User: The target is E3 ubiquitin-protein ligase TRIM71-like, from Ptychodera flava.
Target sequence: MAVDSTGHNIVVSDHGNRNVRKFDVNGHEKWSTKLPGHFLTGICCDEEDNILVMSYRTGQVLMIRNDGTFAGNLVEGLHHPEGMALTNGKLVVVDGGNNRVKVYQYSRRVDTKDHLKPSSDLYLLRFCRQTL
Starting binder sequence: SPETRVLNVVAINGKLFLIVRVGDKIYFAQVLNYDAIDLTPSNPSVDLELGNKPEVVEIDGRPYLRVILRDVDTGKEYPLYIFLSDRDLERLQ

Folding the sequences together gives this model.
Amino acid sequence: MAVDSTGHNIVVSDHGNRNVRKFDVNGHEKWSTKLPGHFLTGICCDEEDNILVMSYRTGQVLMIRNDGTFAGNLVEGLHHPEGMALTNGKLVVVDGGNNRVKVYQYSRRVDTKDHLKPSSDLYLLRFCRQTL
Amino acid sequence: SPETRVLNVVAINGKLFLIVRVGDKIYFAQVLNYDAIDLTPSNPSVDLELGNKPEVVEIDGRPYLRVILRDVDTGKEYPLYIFLSDRDLERLQ
């Protein structure tokens, strides 16, 4: 379970239904996003209210936008990841199958305009593990 | 053989904690030098493993179990400090 930047919304991974659900403070569901084929374990929010969710069996960190839109795969190549935390511009992942702690730079590109940045900007800054 | 294993990670009030198993006990270990993990454009991630030589150290008159996180690529070390109760300390002796 995670709370968004406003403190007004709660995001949960629903293990039984293989989805991610967002609720307001009154318990009303704002959206539900299905992630079939994923066993979801960890969840957190960034400062822009993007949702990061951990897929245990596929070894990935997935991203969902604040509006519930699936944005793609942010991290891959993990082995039975156990959990993650996001703080001080770093994403920390427990790569449990390898008994490793992986730390990634997690930052967003500063936009010089008032427009929202496309999601691709977030993943361009981090993943040397993405094979180069 | 080393009996250290990382089980989880949590961030609480901007502080980073690892949940680690050392032998048959589970500890919350604060990563005190987390900001010193050096990420650059040419090295935007680090891969850390727990060392297998935990040591009891004393800081300001209080005992801690020190466990080392080691960068598997560079060998740079980041100490974790786990508070030890009087009971924990008796068990380690």
């Amino acid at each position: 379970m995670a709370v968004d930047s406003t403190g007004h919304n709660i995001v949960v991974s629903d293990h039984g239904n293989r989805n991610v659900r967002k609720f307001d403070v009154n318990g009303h569901e704002k959206w539900s996003t299905k992630l079939p084929g994923h066993f979801l374990t960890g969840i957190c929010c960034d400062e822009e209210d993007n949702i990061l969710v951990m897929s245990y069996r596929t070894g990935q960190v997935l991203m969902i936008r604040n509006d519930g839109t699936f944005a793609g795969n942010l991290v891959e190549g993990l082995h039975h990841p156990e959990g993650m935390a996001l703080t001080n511009g770093k994403l920390v992942v427990v790569d449990g199958g390898n008994n490793r702690v992986k730390v990634y730079q997690y930052s967003r590109r500063v936009d010089t305009k008032d427009h929202l940045k496309p999601s691709s900007d977030l993943y361009l800054l981090r993943f040397c593990r993405q094979t180069l | 053989s080393p009996e250290t294993r990382v089980l989880n990670v949590v961030a609480i009030n901007g502080k980073l904690f690892l949940i680690v198993r050392v032998g048959d006990k589970i500890y919350f270990a604060q990563v005190l030098n987390y900001d010193a993990i050096d990420l650059t454009p040419s090295n935007p991630s680090v891969d850390l493993e727990l060392g297998n030589k935990p040591e009891v150290v004393e800081i300001d008159g209080r005992p801690y179990l020190r466990v080392i996180l080691r960068d598997v690529d560079t060998g740079k070390e980041y100490p974790l400090y786990i508070f030890l109760s009087d009971r924990d300390l008796e068990r380690l002796q």
Every pose and verdict here is a structure prediction model's reading of the interface, computed rather than measured in a lab. With Y34Q/L92Y, how does the binder compare with the template, here the starting design, in its binding to the target?

Advisor: It is predicted to bind better, so both changes carry forward. Y34 sits in a binder loop, where its side chain hydrogen-bonds to the backbone of the target's T87 and lies against T87, K90 and V92. Q34 only grazes T87, N88 and K90. L92, in the C-terminal helix, has no steady target contact before or after. D47 also loses its packing on the target's R100. The contacts thin out, so they don't explain the gain.

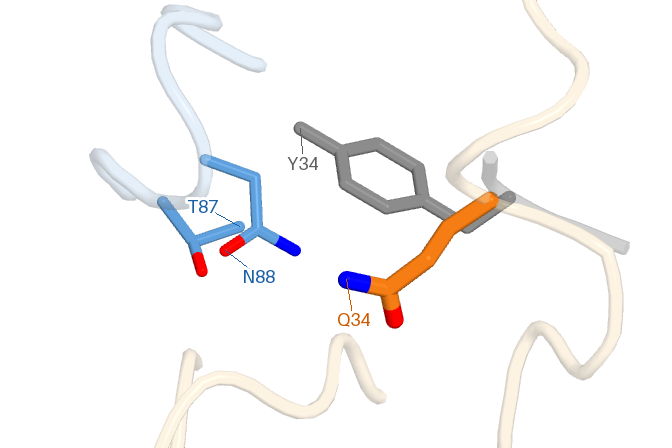
Close-up of Y34Q with the target's T87 and N88; the old side chain is gray, the new one orange and the target's residues blue. Each close-up shows one of several predicted models, with close polar atoms joined by dashes; the text goes by what most predictions agree on, which may be fewer bonds.

User: What does P44H/L48R do to binding?

Advisor: It is predicted to weaken it greatly, and the template stays. L48, in the binder's strand 4, pairs backbone to backbone with the target's V101 and rests its side chain there. P44, in the loop just before, pairs the same way with Q105. Both contacts vanish, the pose shifts, and I37 leaves the target's V103. A likely reason is that arginine's charge is a poor match for V101, though P44H may share the blame.

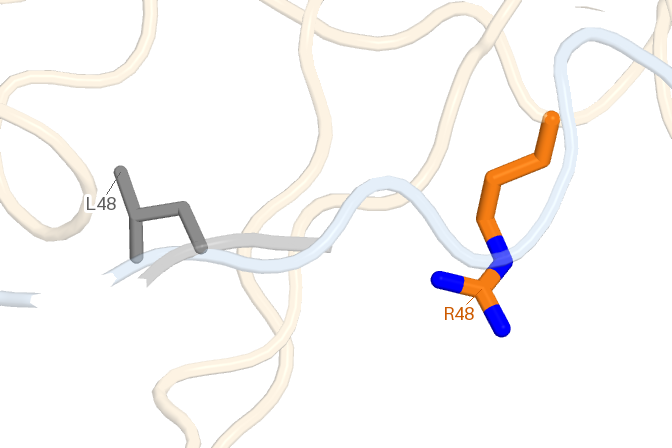
Close-up of L48R, with the old binder laid onto the new pose and no target residue near enough to draw.

User: Tag the L39K/E49N mutant: better, worse or tie?

Advisor: Worse, and by a wide margin in the prediction; the template stays. L39 is a loop residue lying against the target's K90, Y104 and Q105, while E49, in strand 4, lightly touches N99 and R100. With both changes, the model can't place the binder with any confidence, so there are no new contacts to trust. One plausible factor is that K39 brings a positive charge toward the target's own K90. The two changes aren't separated.

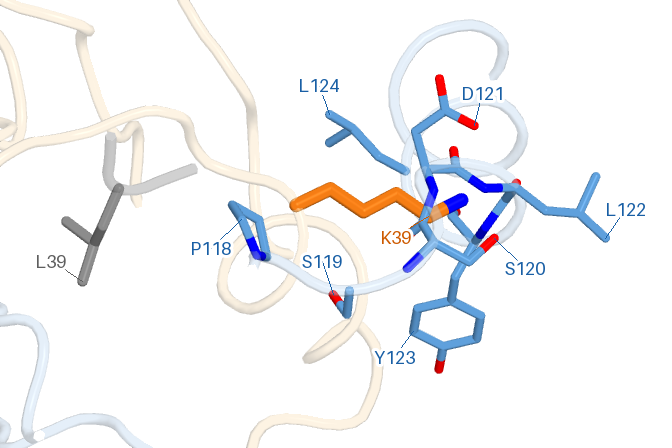
Close-up of L39K, laid onto the earlier design's pose, with the target's P118, S119, S120, D121, L122, Y123 and L124.

User: Is D47Q/L48V/Y81N a gain or a loss for binding?

Advisor: Seemingly a loss, by the prediction, so the template stays. In strand 4, D47 forms a salt bridge with the target's R100 and lies along K102, next to L48 on V101. Y81, in strand 7, has no steady contact with the target. In the mutant the binder adopts a different pose, and none of the three positions holds a steady contact. Glutamine is uncharged, so it can't keep the salt bridge, which probably hurts. What L48V contributes can't be told from this mutant.

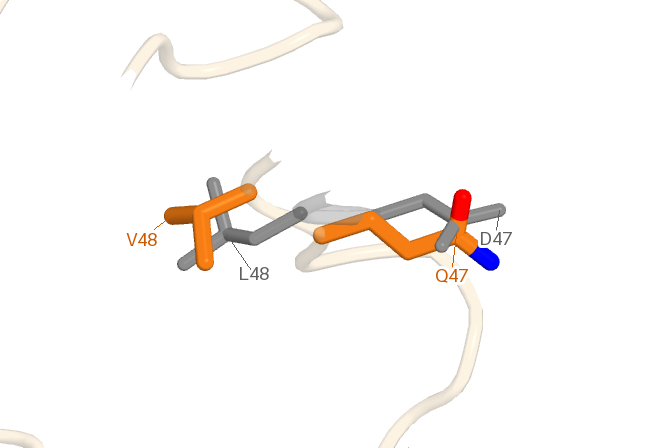
Close-up of D47Q and L48V, with the old binder laid onto the new pose and no target residue near enough to draw.

User: Does L7R/L16K/E49M reduce binding to the target?

Advisor: Yes, the model expects a large reduction, and the template stays. L16, in strand 2, packs against the target's T87 and V92. L7, in strand 1, brushes E82 and V94, and E49 brushes N99 and R100. The mutant has no pose the model trusts. Putting lysine's charge where leucine met V92 is a reasonable suspect, but three changes came together and none can be singled out.

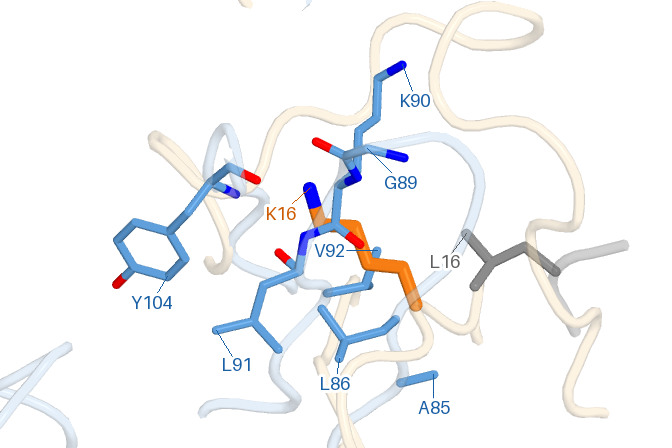
Close-up of L16K, laid onto the earlier design's pose, with the target's A85, L86, G89, K90, L91, V92 and Y104.

User: With V6I/S45V/V46E, how does the binder compare with the template?

Advisor: It is predicted to bind far worse, so the template stays. I6, in strand 1, keeps its backbone hydrogen bond to the target's N99 and still packs on V94 and V101, trading side-chain contact with N99 for R100. V45 stays on Y104, adds Q105 and gains backbone pairing with V103. E46, at the start of strand 4, keeps V46's pairing and packing on V103. Yet the pose shifts and P44 loses its pairing with Q105. An acid against V103 is a poor match in polarity, which may be part of the cause.

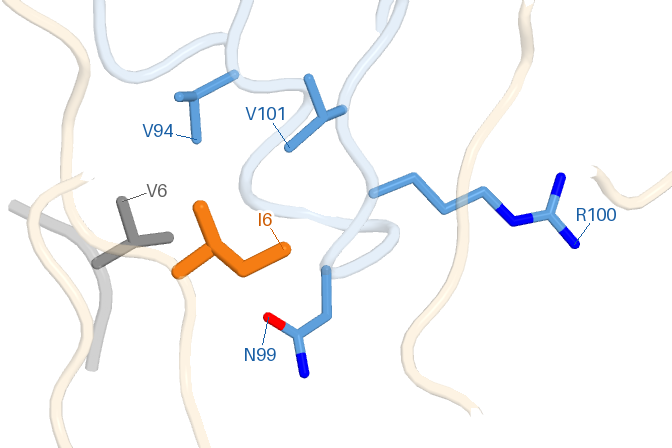
Close-up of V6I with the target's V94, N99, R100 and V101.

User: What does L32D/D38E do to binding?

Advisor: It is predicted to weaken it greatly, and the template stays. Both residues sit in binder loops, and neither has a steady contact with the target in the template. With the changes, the model no longer offers a trustworthy pose. L32D swaps a greasy side chain for a charged one, while D38E keeps the charge, but the contacts don't explain the loss.

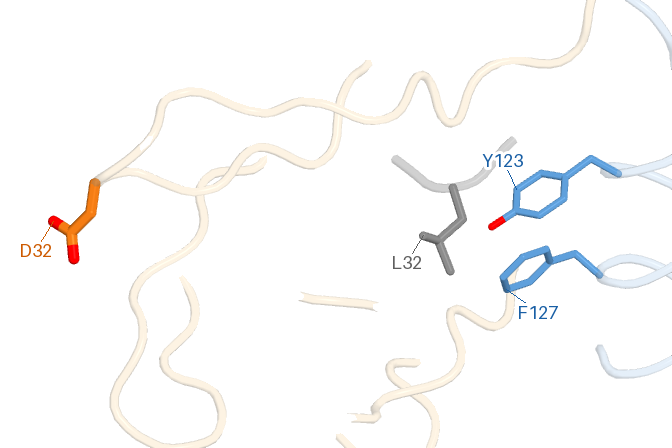
Close-up of L32D, laid onto the earlier design's pose, with the target's Y123 and F127.

User: Tag the L7F/I37V mutant: better, worse or tie?

Advisor: Worse, again by a large predicted margin, so the template stays. L7 lightly touches the target's E82 and V94 from strand 1, and I37, in a loop, packs on K90 and V103. Both replacements are still hydrophobic, one bulkier and one smaller, yet confidence in the pose is lost. Polarity isn't the issue, so size may be, but the contacts can't say at which position.

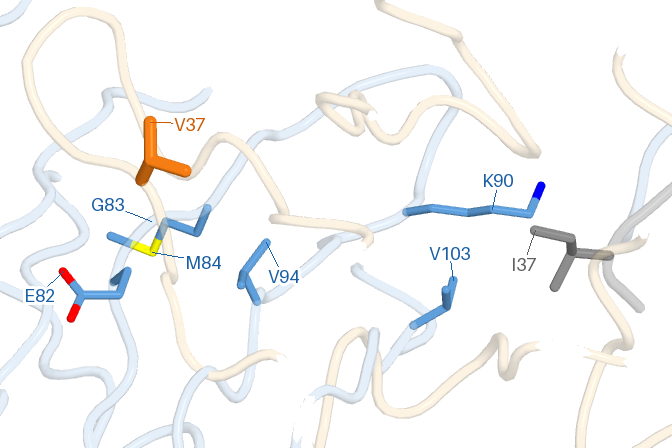
Close-up of I37V, laid onto the earlier design's pose, with the target's E82, G83, M84, K90, V94 and V103.

User: Is Q34F/L50M a gain or a loss for binding?

Advisor: Seemingly a gain, by the prediction, and both changes join the template. Q34 only skims the target's T87, N88 and K90, whereas F34 packs on T87, K90 and V92. In strand 4, L50 barely reaches N99, while M50 pairs with it backbone to backbone and packs on it. An aromatic, nonpolar side chain plausibly suits V92 better than glutamine does. Still, Y34Q came with a predicted gain earlier, and M50 may deserve some of the credit here.

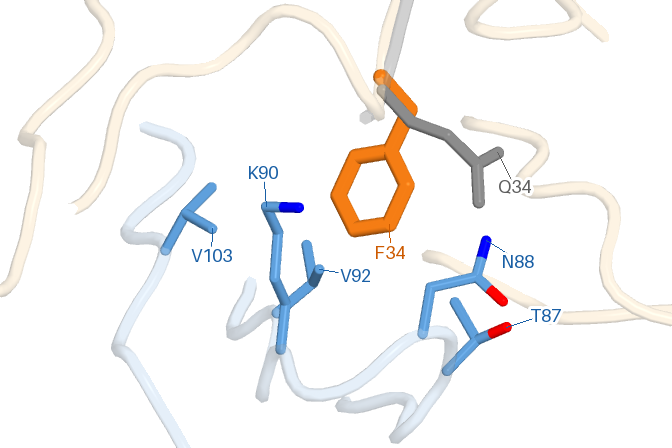
Close-up of Q34F, with the old binder laid onto the new pose and the target's T87, N88, K90, V92 and V103.

User: Does P41L/V46M reduce binding to the target?

Advisor: Yes, the predicted reduction is large, and the template stays. P41, a loop residue without a steady target contact, becomes a leucine that packs on the target's Y106. M46 keeps V46's backbone pairing and packing on V103. The pose shifts, though. F34 moves from T87 to V103, L16 picks up T87, I37 leaves V103 and L39 leaves K90. Both new side chains are nonpolar, so the loss seems to go with the rearrangement rather than with a polarity clash.

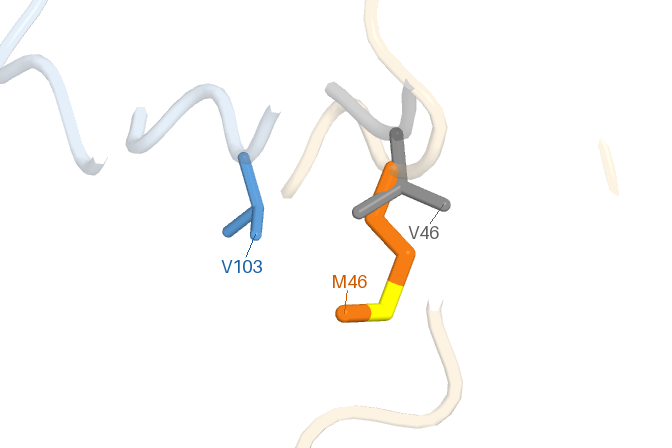
Close-up of V46M, with the old binder laid onto the new pose and the target's V103.

User: With L7S/F34T, how does the binder compare with the template?

Advisor: It is predicted to bind far worse, so the template stays. S7 still brushes the target's E82 and V94, as L7 does. T34 gives up F34's packing on T87, K90 and V92 and has only a backbone hydrogen bond to K90. The pose shifts: G14, L16 and D35 gain contacts with T87 or K90, while V6 and M50 lose packing on N99 and A11 loses T87. Threonine is probably too small to replace the phenylalanine's contact, though L7S could also contribute.

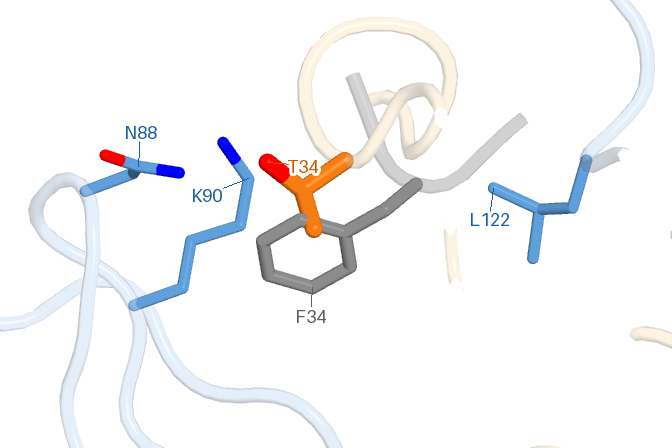
Close-up of F34T, with the old binder laid onto the new pose and the target's N88, K90 and L122.

User: What does D47K/L48R do to binding?

Advisor: It is predicted to weaken it greatly, and the template stays. These strand 4 neighbors supply the salt bridge to the target's R100, packing on K102, and the pairing and packing on V101. With both changed, no pose earns the model's confidence. K47 would set a positive charge facing R100 and K102, so repulsion is a likely cause. L48R is in the same mutant, so the damage can't be divided between them.

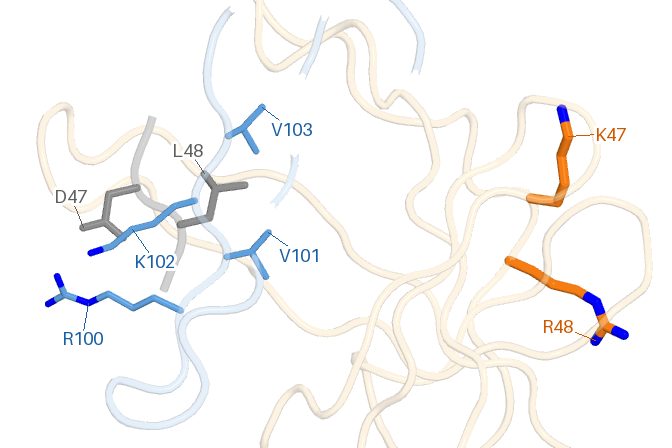
Close-up of D47K and L48R, laid onto the earlier design's pose, with the target's R100, V101, K102 and V103.

User: Tag the N8Y/V46Y/D47Y mutant: better, worse or tie?

Advisor: Worse, with a large predicted drop; the template stays. Y8, in strand 1, turns a light touch on the target's E82 and G83 into real packing. Strand 4 pays for it: Y46 loses the pairing and packing on V103 and lands on S120, and Y47 packs on R100 without the salt bridge. The pose shifts, and P44 and S45 lose Q105 and Y104. Tyrosine has no negative charge to offer R100, which probably matters, though all three changes are entangled.

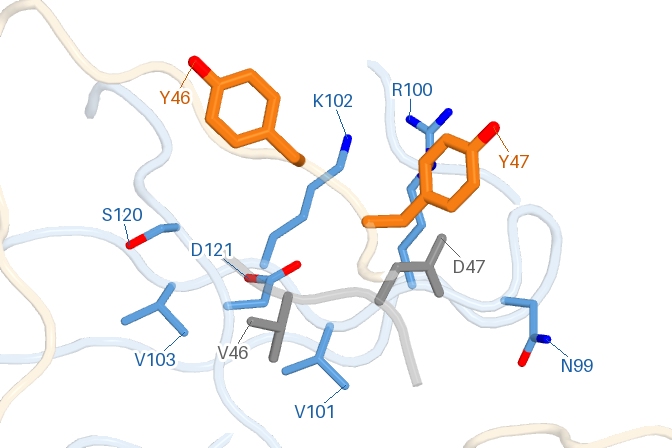
Close-up of V46Y and D47Y with the target's N99, R100, V101, K102, V103, S120 and D121.

User: Is D38E/L39P/S42E a gain or a loss for binding?

Advisor: Seemingly a gain, as predicted, and all three changes are carried forward. They share one loop. E38 and E42 have no steady target contact, like the residues they replace. P39 lets go of the target's K90 but packs on V103, Y104 and Q105, so a nonpolar contact is kept. F34 and I37 each gain a backbone hydrogen bond to K90, while P44 loses its pairing with Q105 and V46 its packing on V103. The new bonds to K90 may outweigh those losses, but no single change can claim the gain.

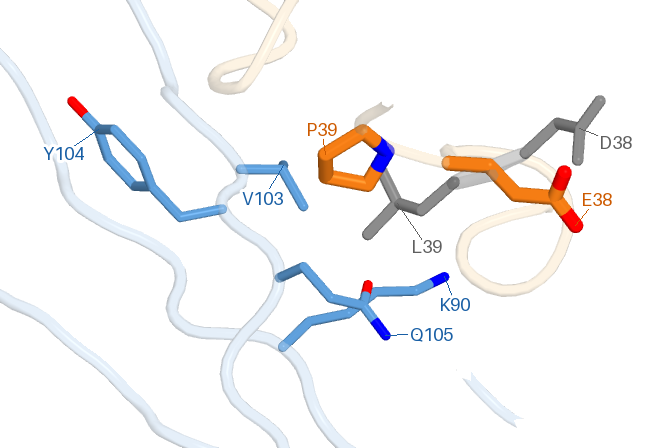
Close-up of D38E and L39P with the target's K90, V103, Y104 and Q105.

User: Does L32A/F83L reduce binding to the target?

Advisor: No, binding is predicted to hold about level, and the template stays. L32, in a loop, and F83, in strand 7, have no steady contact with the target, and neither do their replacements. The one difference is a hydrogen bond from D35 to the target's N88. Since both new side chains remain nonpolar and away from the interface, a level result is unsurprising.

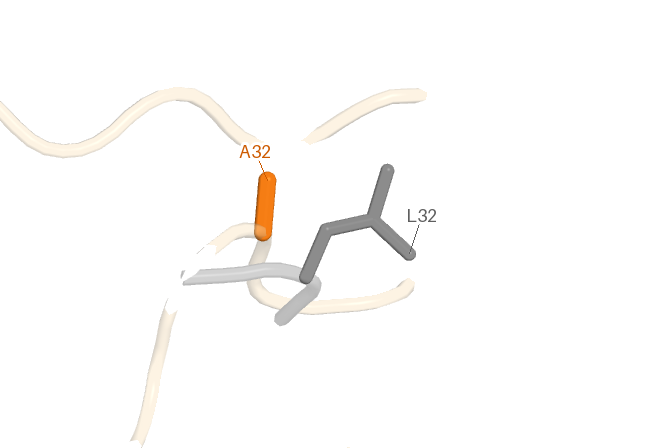
Close-up of L32A, with no target residue near enough to draw.

User: With P39F/V46T, how does the binder compare with the template?

Advisor: It is predicted to bind worse, so the template stays. F39 keeps P39's contacts with the target's V103, Y104 and Q105 and adds K90. T46 keeps the backbone pairing with V103. What goes missing is I37's backbone hydrogen bond to K90. That loss may outweigh the phenylalanine's extra contact, but which change causes it is unclear.

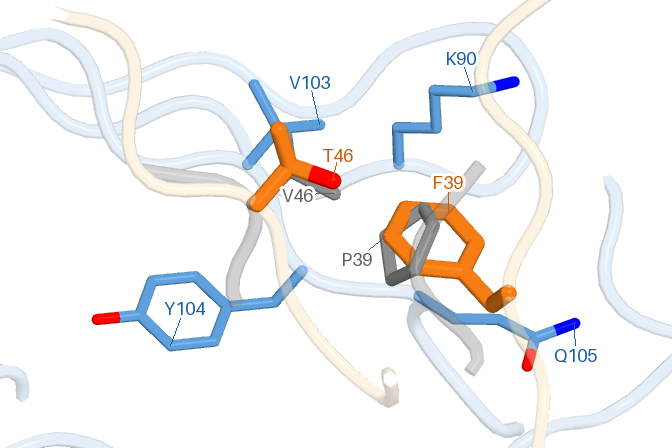
Close-up of P39F and V46T with the target's K90, V103, Y104 and Q105.

User: What does V6I/D35E/P44E do to binding?

Advisor: Nothing notable; the prediction is about level, and the template stays. I6 keeps the backbone hydrogen bond to the target's N99 and packs on V94, R100 and V101. E35, in the loop, gains a backbone hydrogen bond to K90, and E44 moves from Y123 to Y104. D47 adds a salt bridge with K102, while L48 loses packing on V101 and M50 on N99. Gains and losses seem to cancel.

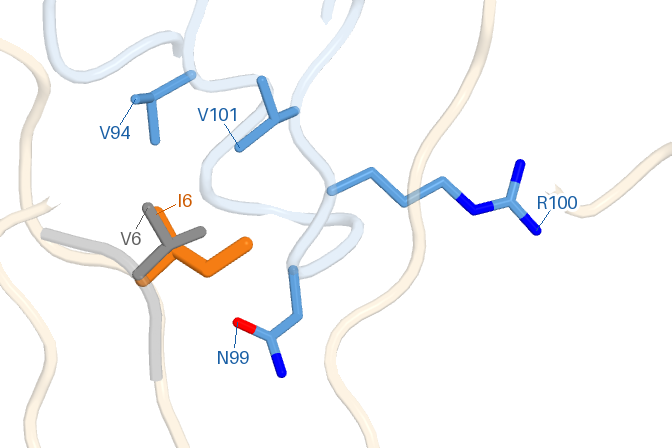
Close-up of V6I with the target's V94, N99, R100 and V101.

User: Tag the L16V/Y81L mutant: better, worse or tie?

Advisor: Tie, by the prediction, so the template stays. V16 gives up L16's packing on the target's V92 and only grazes T87, as expected of a smaller side chain. F34 picks up V103, which may compensate. Position 81 has no steady target contact either way.

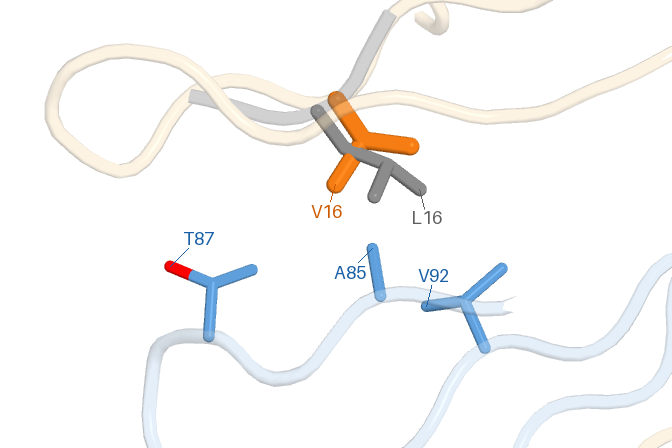
Close-up of L16V with the target's A85, T87 and V92.

User: Which design is the overall best, and what does this target want from a binder?

Advisor: The best is the D38E/L39P/S42E mutant, which also carries L92Y, F34 and M50. It is predicted to bind far better than the starting design.
Best binder sequence: SPETRVLNVVAINGKLFLIVRVGDKIYFAQVLNFDAIEPTPENPSVDLEMGNKPEVVEIDGRPYLRVILRDVDTGKEYPLYIFLSDRDLERYQ

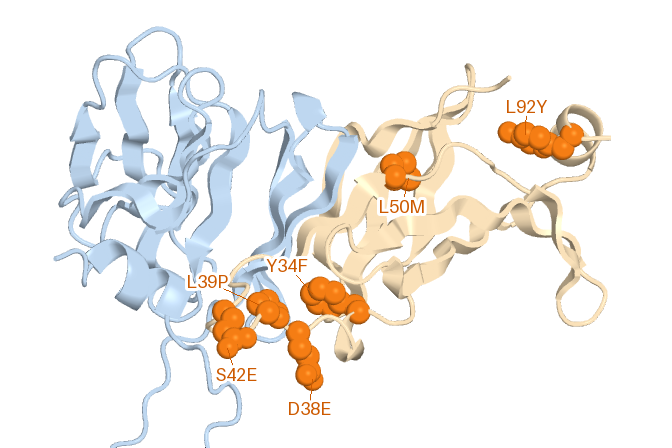
The whole complex, with the target pale blue, the binder pale orange and the side chains that differ from the start shown as orange spheres.

The predictions favor a binder that lines its strands along the target's V92, V94, V101 and V103 with nonpolar side chains, and answers the basic R100 and K102 with an acid. In strand 4, keep L48 on V101 and D47 on R100: every mutant that alters either is predicted to be worse, though always with other changes alongside. V46 also looks best left alone, since E, M, Y and T all appear in losing combinations.

In strand 1, V6 tolerates isoleucine, while R, F and S at position 7 all come with large losses. Position 16 accepts leucine or valine, but lysine there coincides with a large loss. In the loops, phenylalanine at 34 is favored and threonine is not, though glutamine's early gain keeps that lesson tentative. Proline at 39 does well in company, whereas lysine and phenylalanine there do not. Away from the target, L32 can become alanine, but the mutant with aspartate there fares far worse.

Above all, avoid placing positive charge at 39, 47 or 48, and don't judge a change by its new contacts alone: several mutants gain some and are still predicted to bind worse.